# Fitting a minibinder to the KH domain of Era

The target was the type-2 KH domain of the GTPase Era from Deinococcus geothermalis: LREELPYAVATRVTNWTEREDGLQRIEAELIVEKNAHKGMVIGAGGKMLREIGQAARKQLEVFLNCKVFLGLEVIVIP

The starting design was a minibinder of 67 residues: HPPLAVVTFDLSLSLKEQRRSLADYREEALSAIDEAERAGDPERLKKAYVLYASWVTTKPIVEAINQ

Predicted structure:
């Protein structure tokens, strides 16, 4: 049987500031329930997390029509 | 400091249900932006943008986990 998948993943934006040149700086936390889930989200050498961040940043830049810095941190909260 | 917005996603749902949940969340965020723009309410608009940003960051996580 397949191992149980996590029941919940949460994202919370913790900070949003505008730099003097108009760049939007957004900080967010990705919340998972277990350390094993954190490893899945981060991926080998952090590749999965970088891909997640790049995809999100790109969509935000199109939506906001400006440059975006997106800071992500993965947090385990059982 | 309390978070500006939180999005949670139930990974025990079927793929069809997950796809519907993501679509509903996106529509909620876009609707909130539109309503805030019409109201000319900058605090409400900020909250709506934060909700959209939360959805944008959640979507690729769900897609990666379901691969």
């Amino acid at each position: 049987l397949r191992e149980e998948l996590p029941y919940a993943v949460a994202t919370r934006v913790t900070n949003w500031t505008e730099r003097e040149d108009g760049l939007q700086r957004i900080e967010a936390e990705l919340i998972v329930e277990k350390n094993a889930h954190k490893g899945m989200v981060i991926g080998a050498g952090g590749k999965m997390l970088r891909e997640i961040g790049q995809a999100a940043r790109k969509q935000l830049e199109v939506f906001l029509n400006c440059k975006v810095f997106l800071g992500l941190e993965v947090i385990v909260i059982p | 400091h309390p978070p500006l917005a939180v999005v949670t996603f139930d990974l025990s749902l079927s793929l069809k249900e997950q796809r519907r949940s993501l679509a509903d969340y996106r529509e909620e965020a876009l609707s909130a932006i539109d309503e805030a723009e019409r109201a000319g309410d900058p605090e409400r608009l900020k909250k709506a943008y934060v909700l959209y940003a939360s959805w944008v960051t959640t979507k690729p996580i769900v897609e990666a986990i379901n691969q």

All structures and effects on binding described here were computed, not measured, and may be mistaken.

In the starting model, the binder's first strand lay along the target strand carrying Val9, Thr11 and Val13, paired through backbone hydrogen bonds. The binder's second helix covered a mostly hydrophobic surface that included target Trp16, Ile52, Leu60 and Leu70, and both its first and second helices reached target Phe63. Each round mutated the parent, meaning the best design so far, and was judged against it.

## The paired strand and the patch around Phe63

Round 1 combined Phe9 to Gln with Tyr52 to Glu, and predicted affinity decreased. In the parent, Phe9 had paired with the backbone of target Val9, while Tyr52 rested on target Leu60 and Phe63. The variant could not be placed reliably. Trading aromatic rings for polar groups may have cost packing, but neither mutation could be blamed alone.

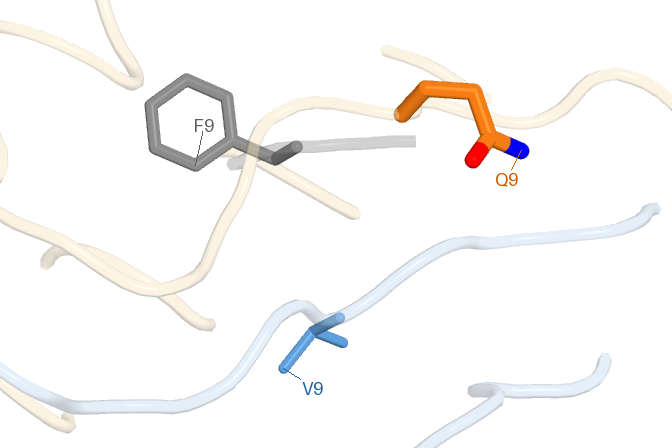
Phe9 to Gln beside target Val9, with the old side chain in gray, the new one in orange and the target in blue. Each close-up shows one of several predicted models, with close polar atoms joined by dashes; the text counts only contacts that most of the models share.

Round 2 changed Val7 to Asn and Ile33 to Asn, giving a poorer predicted binder. Val7 had made a backbone hydrogen bond with target Thr11, and Ile33 had touched target Phe63. Again the binding geometry was uncertain. Asparagine is polar and has little preference for strands or helices, so either mutation could have been responsible.

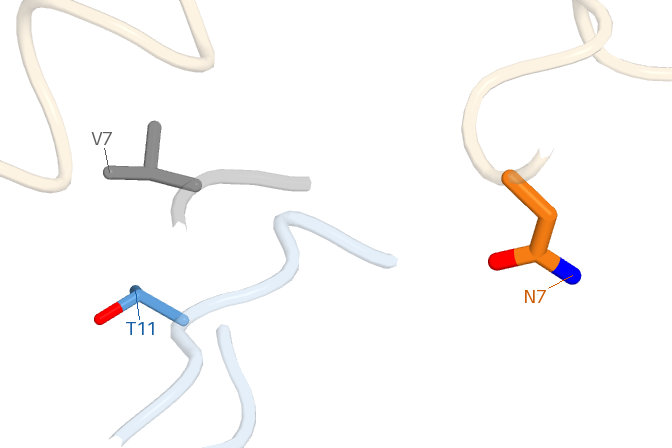
Val7 to Asn near target Thr11, with the variant superimposed on the parent's pose.

## The helices and the hydrophobic surface

In round 3, Thr57 to Val was predicted to improve binding greatly. This residue of the second helix had contacted target Leu70, and as valine it also reached target Leu72. Elsewhere, binder Leu4 picked up target Trp16. Valine has nearly the shape of threonine, with a methyl in place of the hydroxyl, so the gain probably came from removing a polar group from oily surroundings. This variant became the parent.

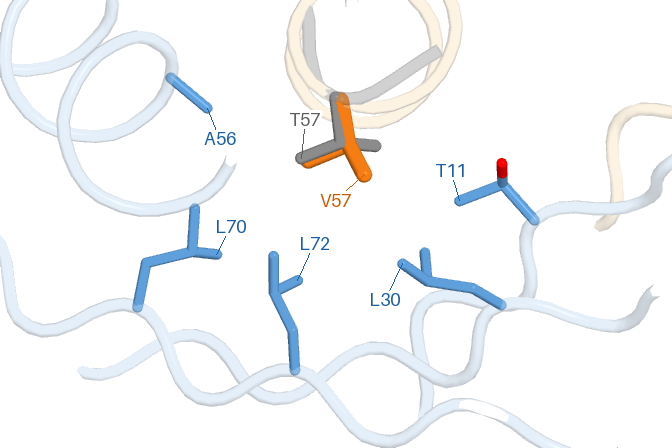
Thr57 to Val among target Thr11, Leu30, Ala56, Leu70 and Leu72.

Round 4, Leu30 to Phe in the binder's first helix, left predicted affinity about the same. Leucine had packed against target Phe63, whereas the new ring only grazed it. A hydrogen bond appeared between binder Tyr52 and target Gln59, perhaps offsetting the loss. The parent kept its leucine.

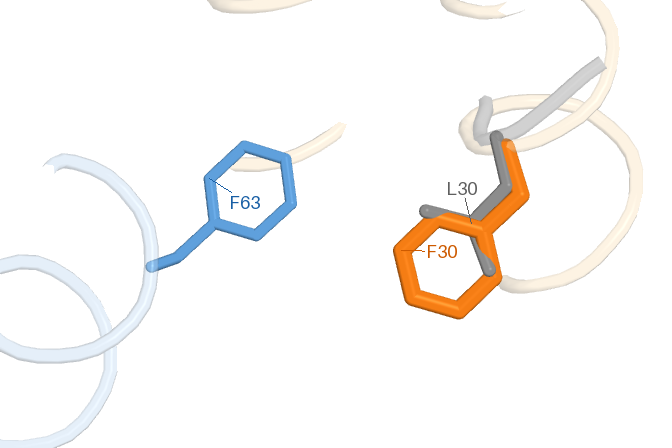
Binder Leu30 to Phe next to target Phe63.

With Val57 to Ser in round 5, the modelled interaction got much weaker. Valine had sat against target Leu70 and Leu72, and the serine variant had no trustworthy placement. Serine brings back a hydroxyl and offers even less carbon surface than threonine, which suggested that this site needed nonpolar filling.

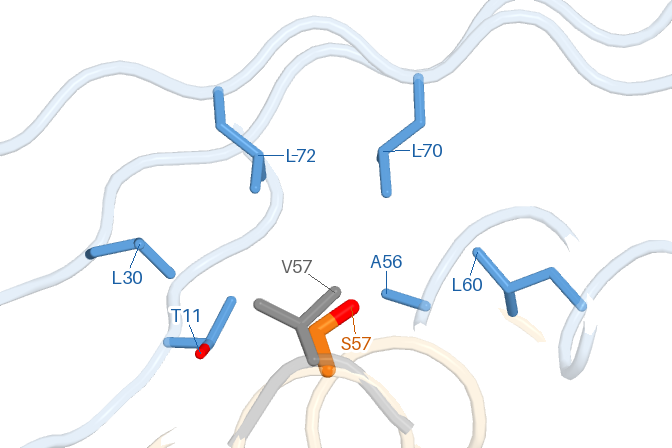
Val57 to Ser, surrounded by target Thr11, Leu30, Ala56, Leu60, Leu70 and Leu72.

Round 6 changed Ser54 to Tyr and was predicted to impair binding severely. The serine, on the second helix, had only brushed target Thr11, Arg12 and Val13. A large ring may not have fitted so close to that strand, although the complex was too uncertain to show it.

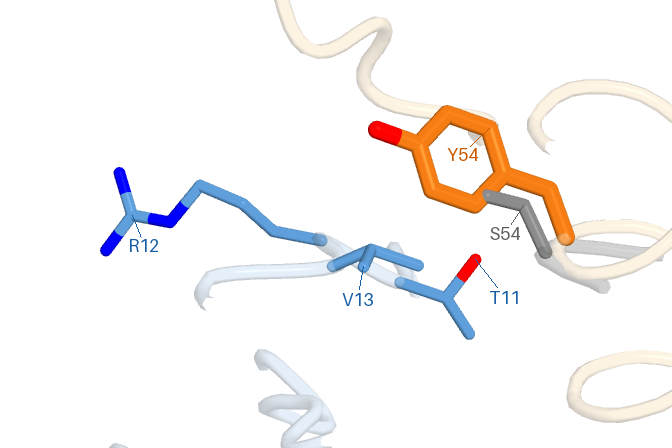
Ser54 to Tyr facing target Thr11, Arg12 and Val13.

Val50 to Leu, in round 7, produced a far poorer predicted binder. Valine had touched both Val13 and Trp16 of the target, but leucine kept only Val13. Binder Leu4 also lost target Trp16, and binder Ile65 lost target Val41. The longer side chain may have nudged the helix out of position: extra hydrophobic bulk helps only where there is room for it.

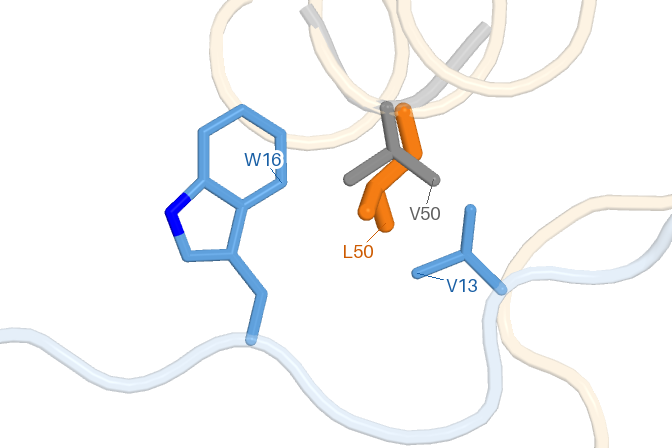
Val50 to Leu beside target Val13 and Trp16.

## The binder's strand and its helical contacts with Phe63

In round 8, Phe9 to Ile increased predicted affinity and was carried forward. The backbone hydrogen bond with target Val9 remained, while binder Leu4 lost its bond to target Val13 and its packing against Asn15 and Trp16. These contacts did not explain the gain. Isoleucine branches close to the backbone, which generally suits strands, but that was only a possible contribution.

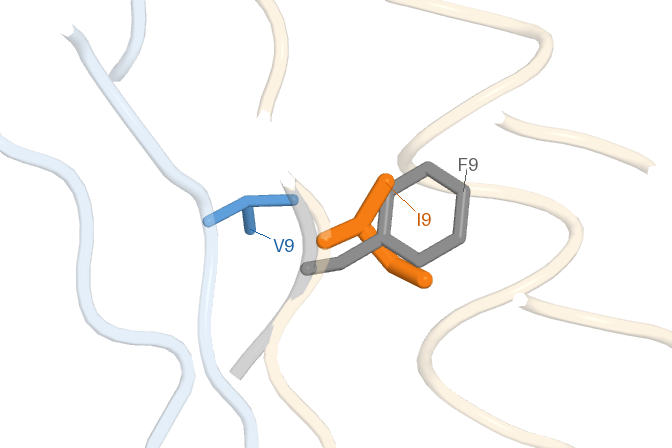
Phe9 to Ile opposite target Val9.

The variant of round 9, Tyr52 to Arg, was predicted to bind far more weakly. Tyrosine had covered target Leu60 and Phe63, whereas arginine found no lasting partner. Binder Leu30, Ala53 and Val57 lost target Phe63, Leu60 and Thr11, respectively, although binder Ala64 gained target Ile52. A flexible, charged side chain was probably a poor substitute for a ring on this nonpolar patch, a reading that also fitted the glutamate of round 1.

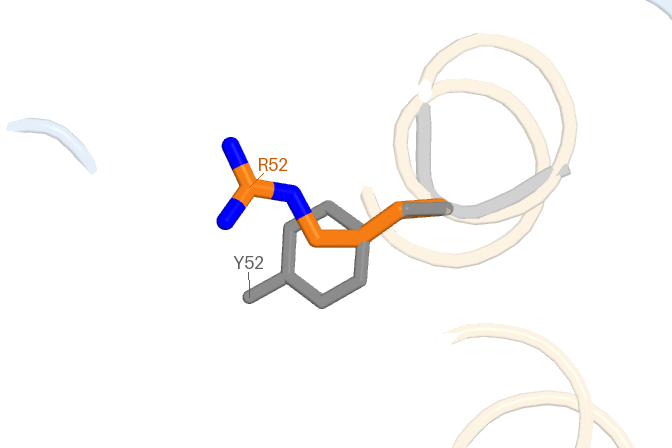
Tyr52 to Arg, with the parent superimposed on the variant's pose.

Round 10 took binder Leu30 to Pro, and predicted affinity decreased sharply. The contact with target Phe63 disappeared, as did one between binder Ala53 and target Trp16. Phenylalanine had been tolerated here despite hardly reaching Phe63, so the likelier cause was distortion of the first helix by proline, which cannot donate a backbone hydrogen bond.

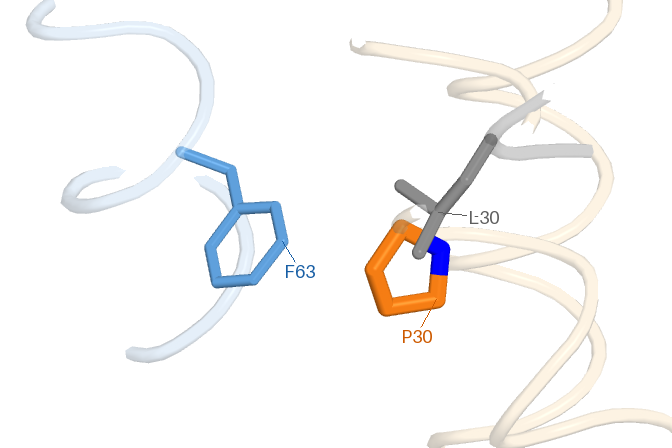
Binder Leu30 to Pro near target Phe63.

Leu4 to Val, in round 11, made no appreciable difference to predicted binding and was not kept. In this parent the leucine, early in the binder's strand, merely skimmed target Arg12, and valine did the same.

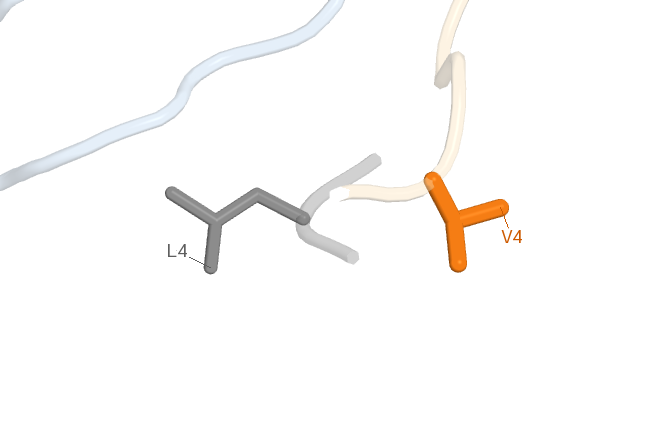
Leu4 to Val, with the parent overlaid on the new pose.

## Where the binder meets the target's sheet

Round 12 changed Val57 to His, and the modelled interaction became far weaker. In this parent, valine contacted target Thr11, Leu30, Leu70 and Leu72. Histidine exchanged target Leu30 for Ala28 and kept the rest, while binder Ile61 gained target Val9. Contact remained extensive, so the cost probably lay in burying a larger, polar ring among leucines.

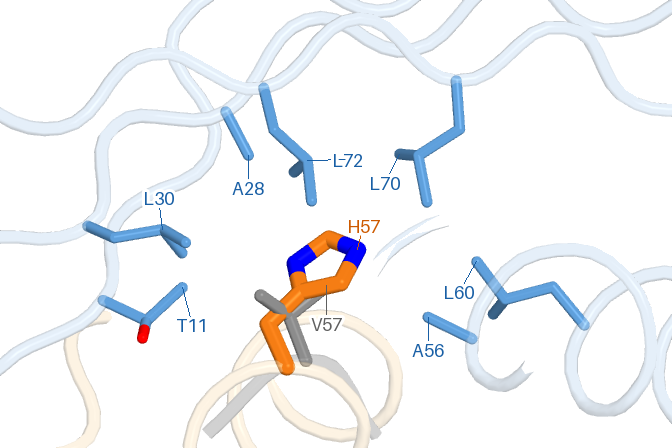
Val57 to His among target Thr11, Ala28, Leu30, Ala56, Leu60, Leu70 and Leu72.

Round 13 applied Ser54 to Tyr to the current parent, again giving a much poorer predicted binder. Unlike serine, the tyrosine packed against target Arg12 and Val13 and hydrogen-bonded to the Val13 backbone. However, binder Leu30 lost target Phe63, and binder Tyr52 and Ala53 both lost target Leu60. The ring seemed to gain its local contacts by levering the binder away from the target's helix.

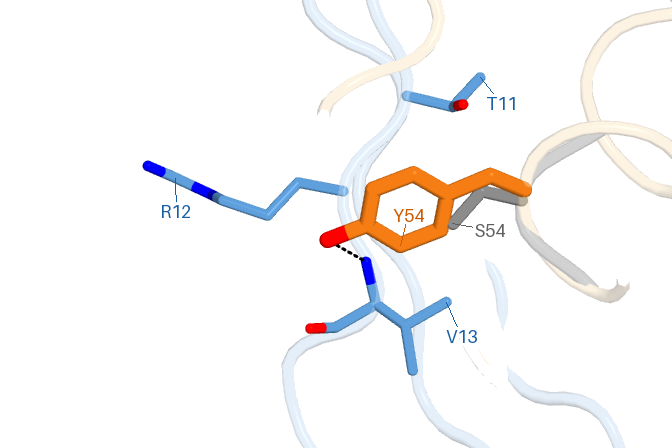
Ser54 to Tyr alongside target Thr11, Arg12 and Val13.

In round 14, Val50 to Ser was predicted to improve binding, and the variant became the parent. Serine retained the contacts with target Val13 and Trp16. Binder Leu4 and Ala5 regained backbone hydrogen bonds with target Val13, and Leu4 again touched target Asn15. Together with the leucine result, this suggested that a smaller residue at position 50 let the neighbouring strands close up.

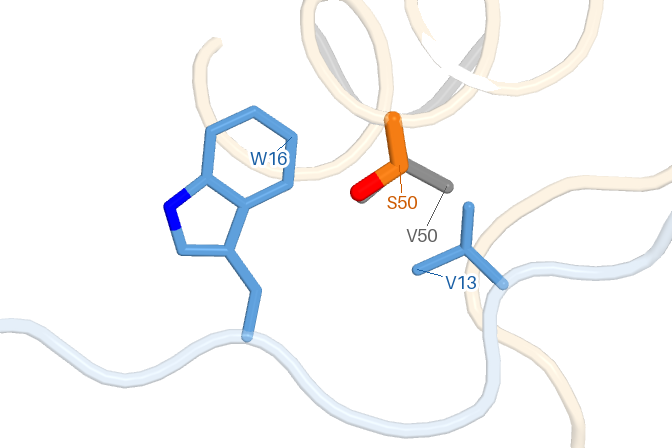
Val50 to Ser next to target Val13 and Trp16.

Round 15 returned Ile9 to Phe, with predicted affinity essentially unchanged. The backbone bond to target Val9 persisted. Binder Leu11 and Ile65 gained target Pro6, the backbone of binder Ser54 bonded to target Thr11, and Ile65 lost target His37. Isoleucine stayed, although its earlier advantage apparently depended on the surrounding sequence.

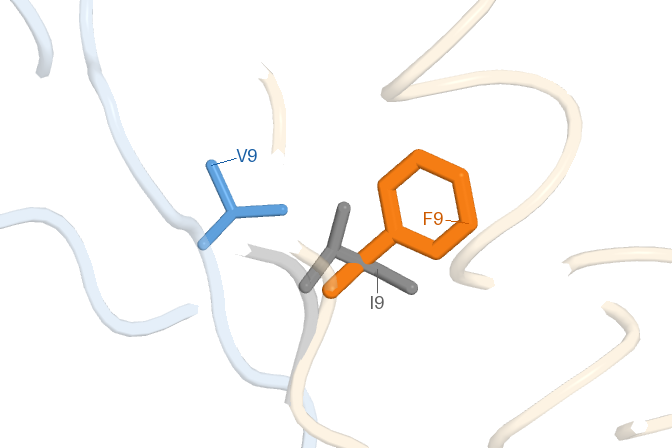
Ile9 to Phe across from target Val9.

After Ser54 to Asp in round 16, the design was predicted to bind more weakly. Serine had rested against target Thr11. Aspartate touched target Thr11 and Arg12, with hydrogen bonds to Thr11 and to the backbone of Arg12 and Val13. Meanwhile, binder Leu4 lost its backbone bond to target Val13 and its packing on Val13 and Asn15. The new bonds probably failed to repay the disturbed strand pairing and the cost of stripping water from a charge.

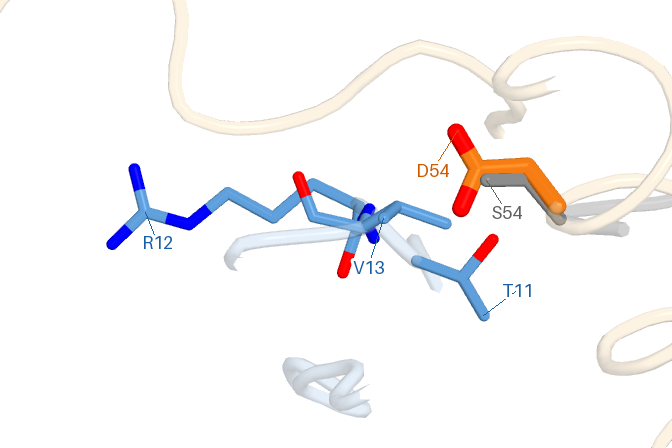
Ser54 to Asp beside target Thr11, Arg12 and Val13.

Round 17 paired Tyr49 to Leu with Ser54 to Ala, and the modelled interaction got stronger. Leucine kept the tyrosine's contacts with target Trp16 and Leu64 but not Phe63, while alanine, like serine, lay against target Thr11. Binder Asp10 gained target Leu5, and binder Val57 lost target Leu30. Both new residues favor helices and may have steadied the second helix, but neither was tested alone. Both were kept.

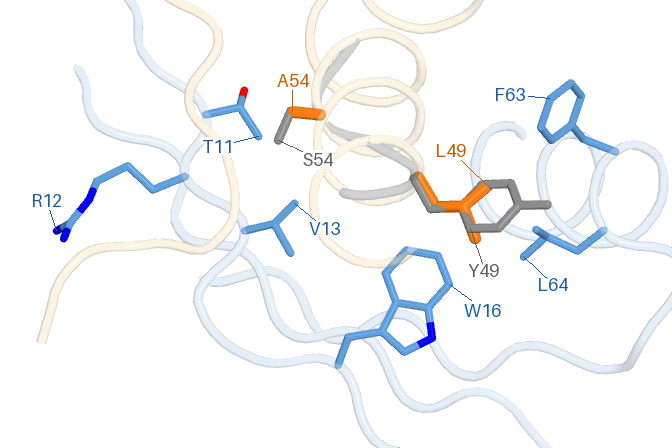
Tyr49 to Leu and Ser54 to Ala, with target Thr11, Arg12, Val13, Trp16, Phe63 and Leu64.

## The whole interface

The best design came from round 17 and was predicted to bind far more tightly than the start. It carried Phe9 to Ile, Tyr49 to Leu, Val50 to Ser, Ser54 to Ala and Thr57 to Val.

Its sequence was: HPPLAVVTIDLSLSLKEQRRSLADYREEALSAIDEAERAGDPERLKKALSLYAAWVVTKPIVEAINQ

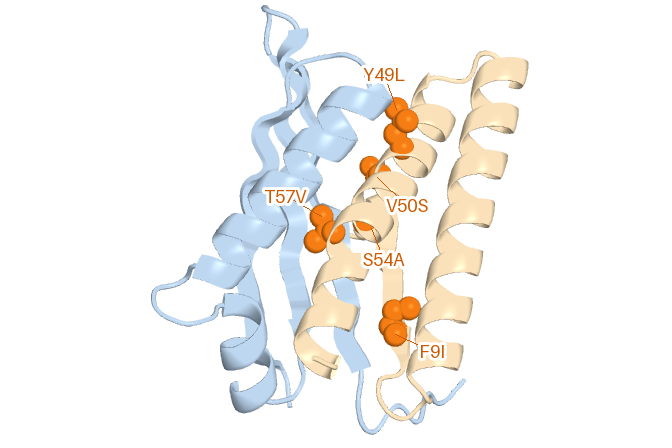
The final complex, with the target in pale blue, the binder in pale orange and side chains that differ from the start as orange spheres.

The predictions favored a binder that paired the backbone of residues 4 to 11 with target Tyr7 to Val13 and laid a helix over the adjoining hydrophobic surface. The clearest preference was at binder position 57, where compact, nonpolar valine suited target Leu70 and Leu72 better than threonine, serine or histidine. Around target Leu60 and Phe63, the models favored keeping an aromatic residue at binder position 52 and hydrophobic, helix-compatible residues at 30 and, less certainly, 33.

Facing the target's sheet, small side chains fared best: serine at binder position 50, and serine or alanine at 54, the latter tested only alongside leucine at 49. Position 9 accepted isoleucine or phenylalanine, and position 4 leucine or valine. The predictions argued against bulk at 50 or 54, charge at 52 or 54, polarity at 57 and proline at 30, and against adding contacts at 54 at the expense of the strand pairing or helix packing nearby.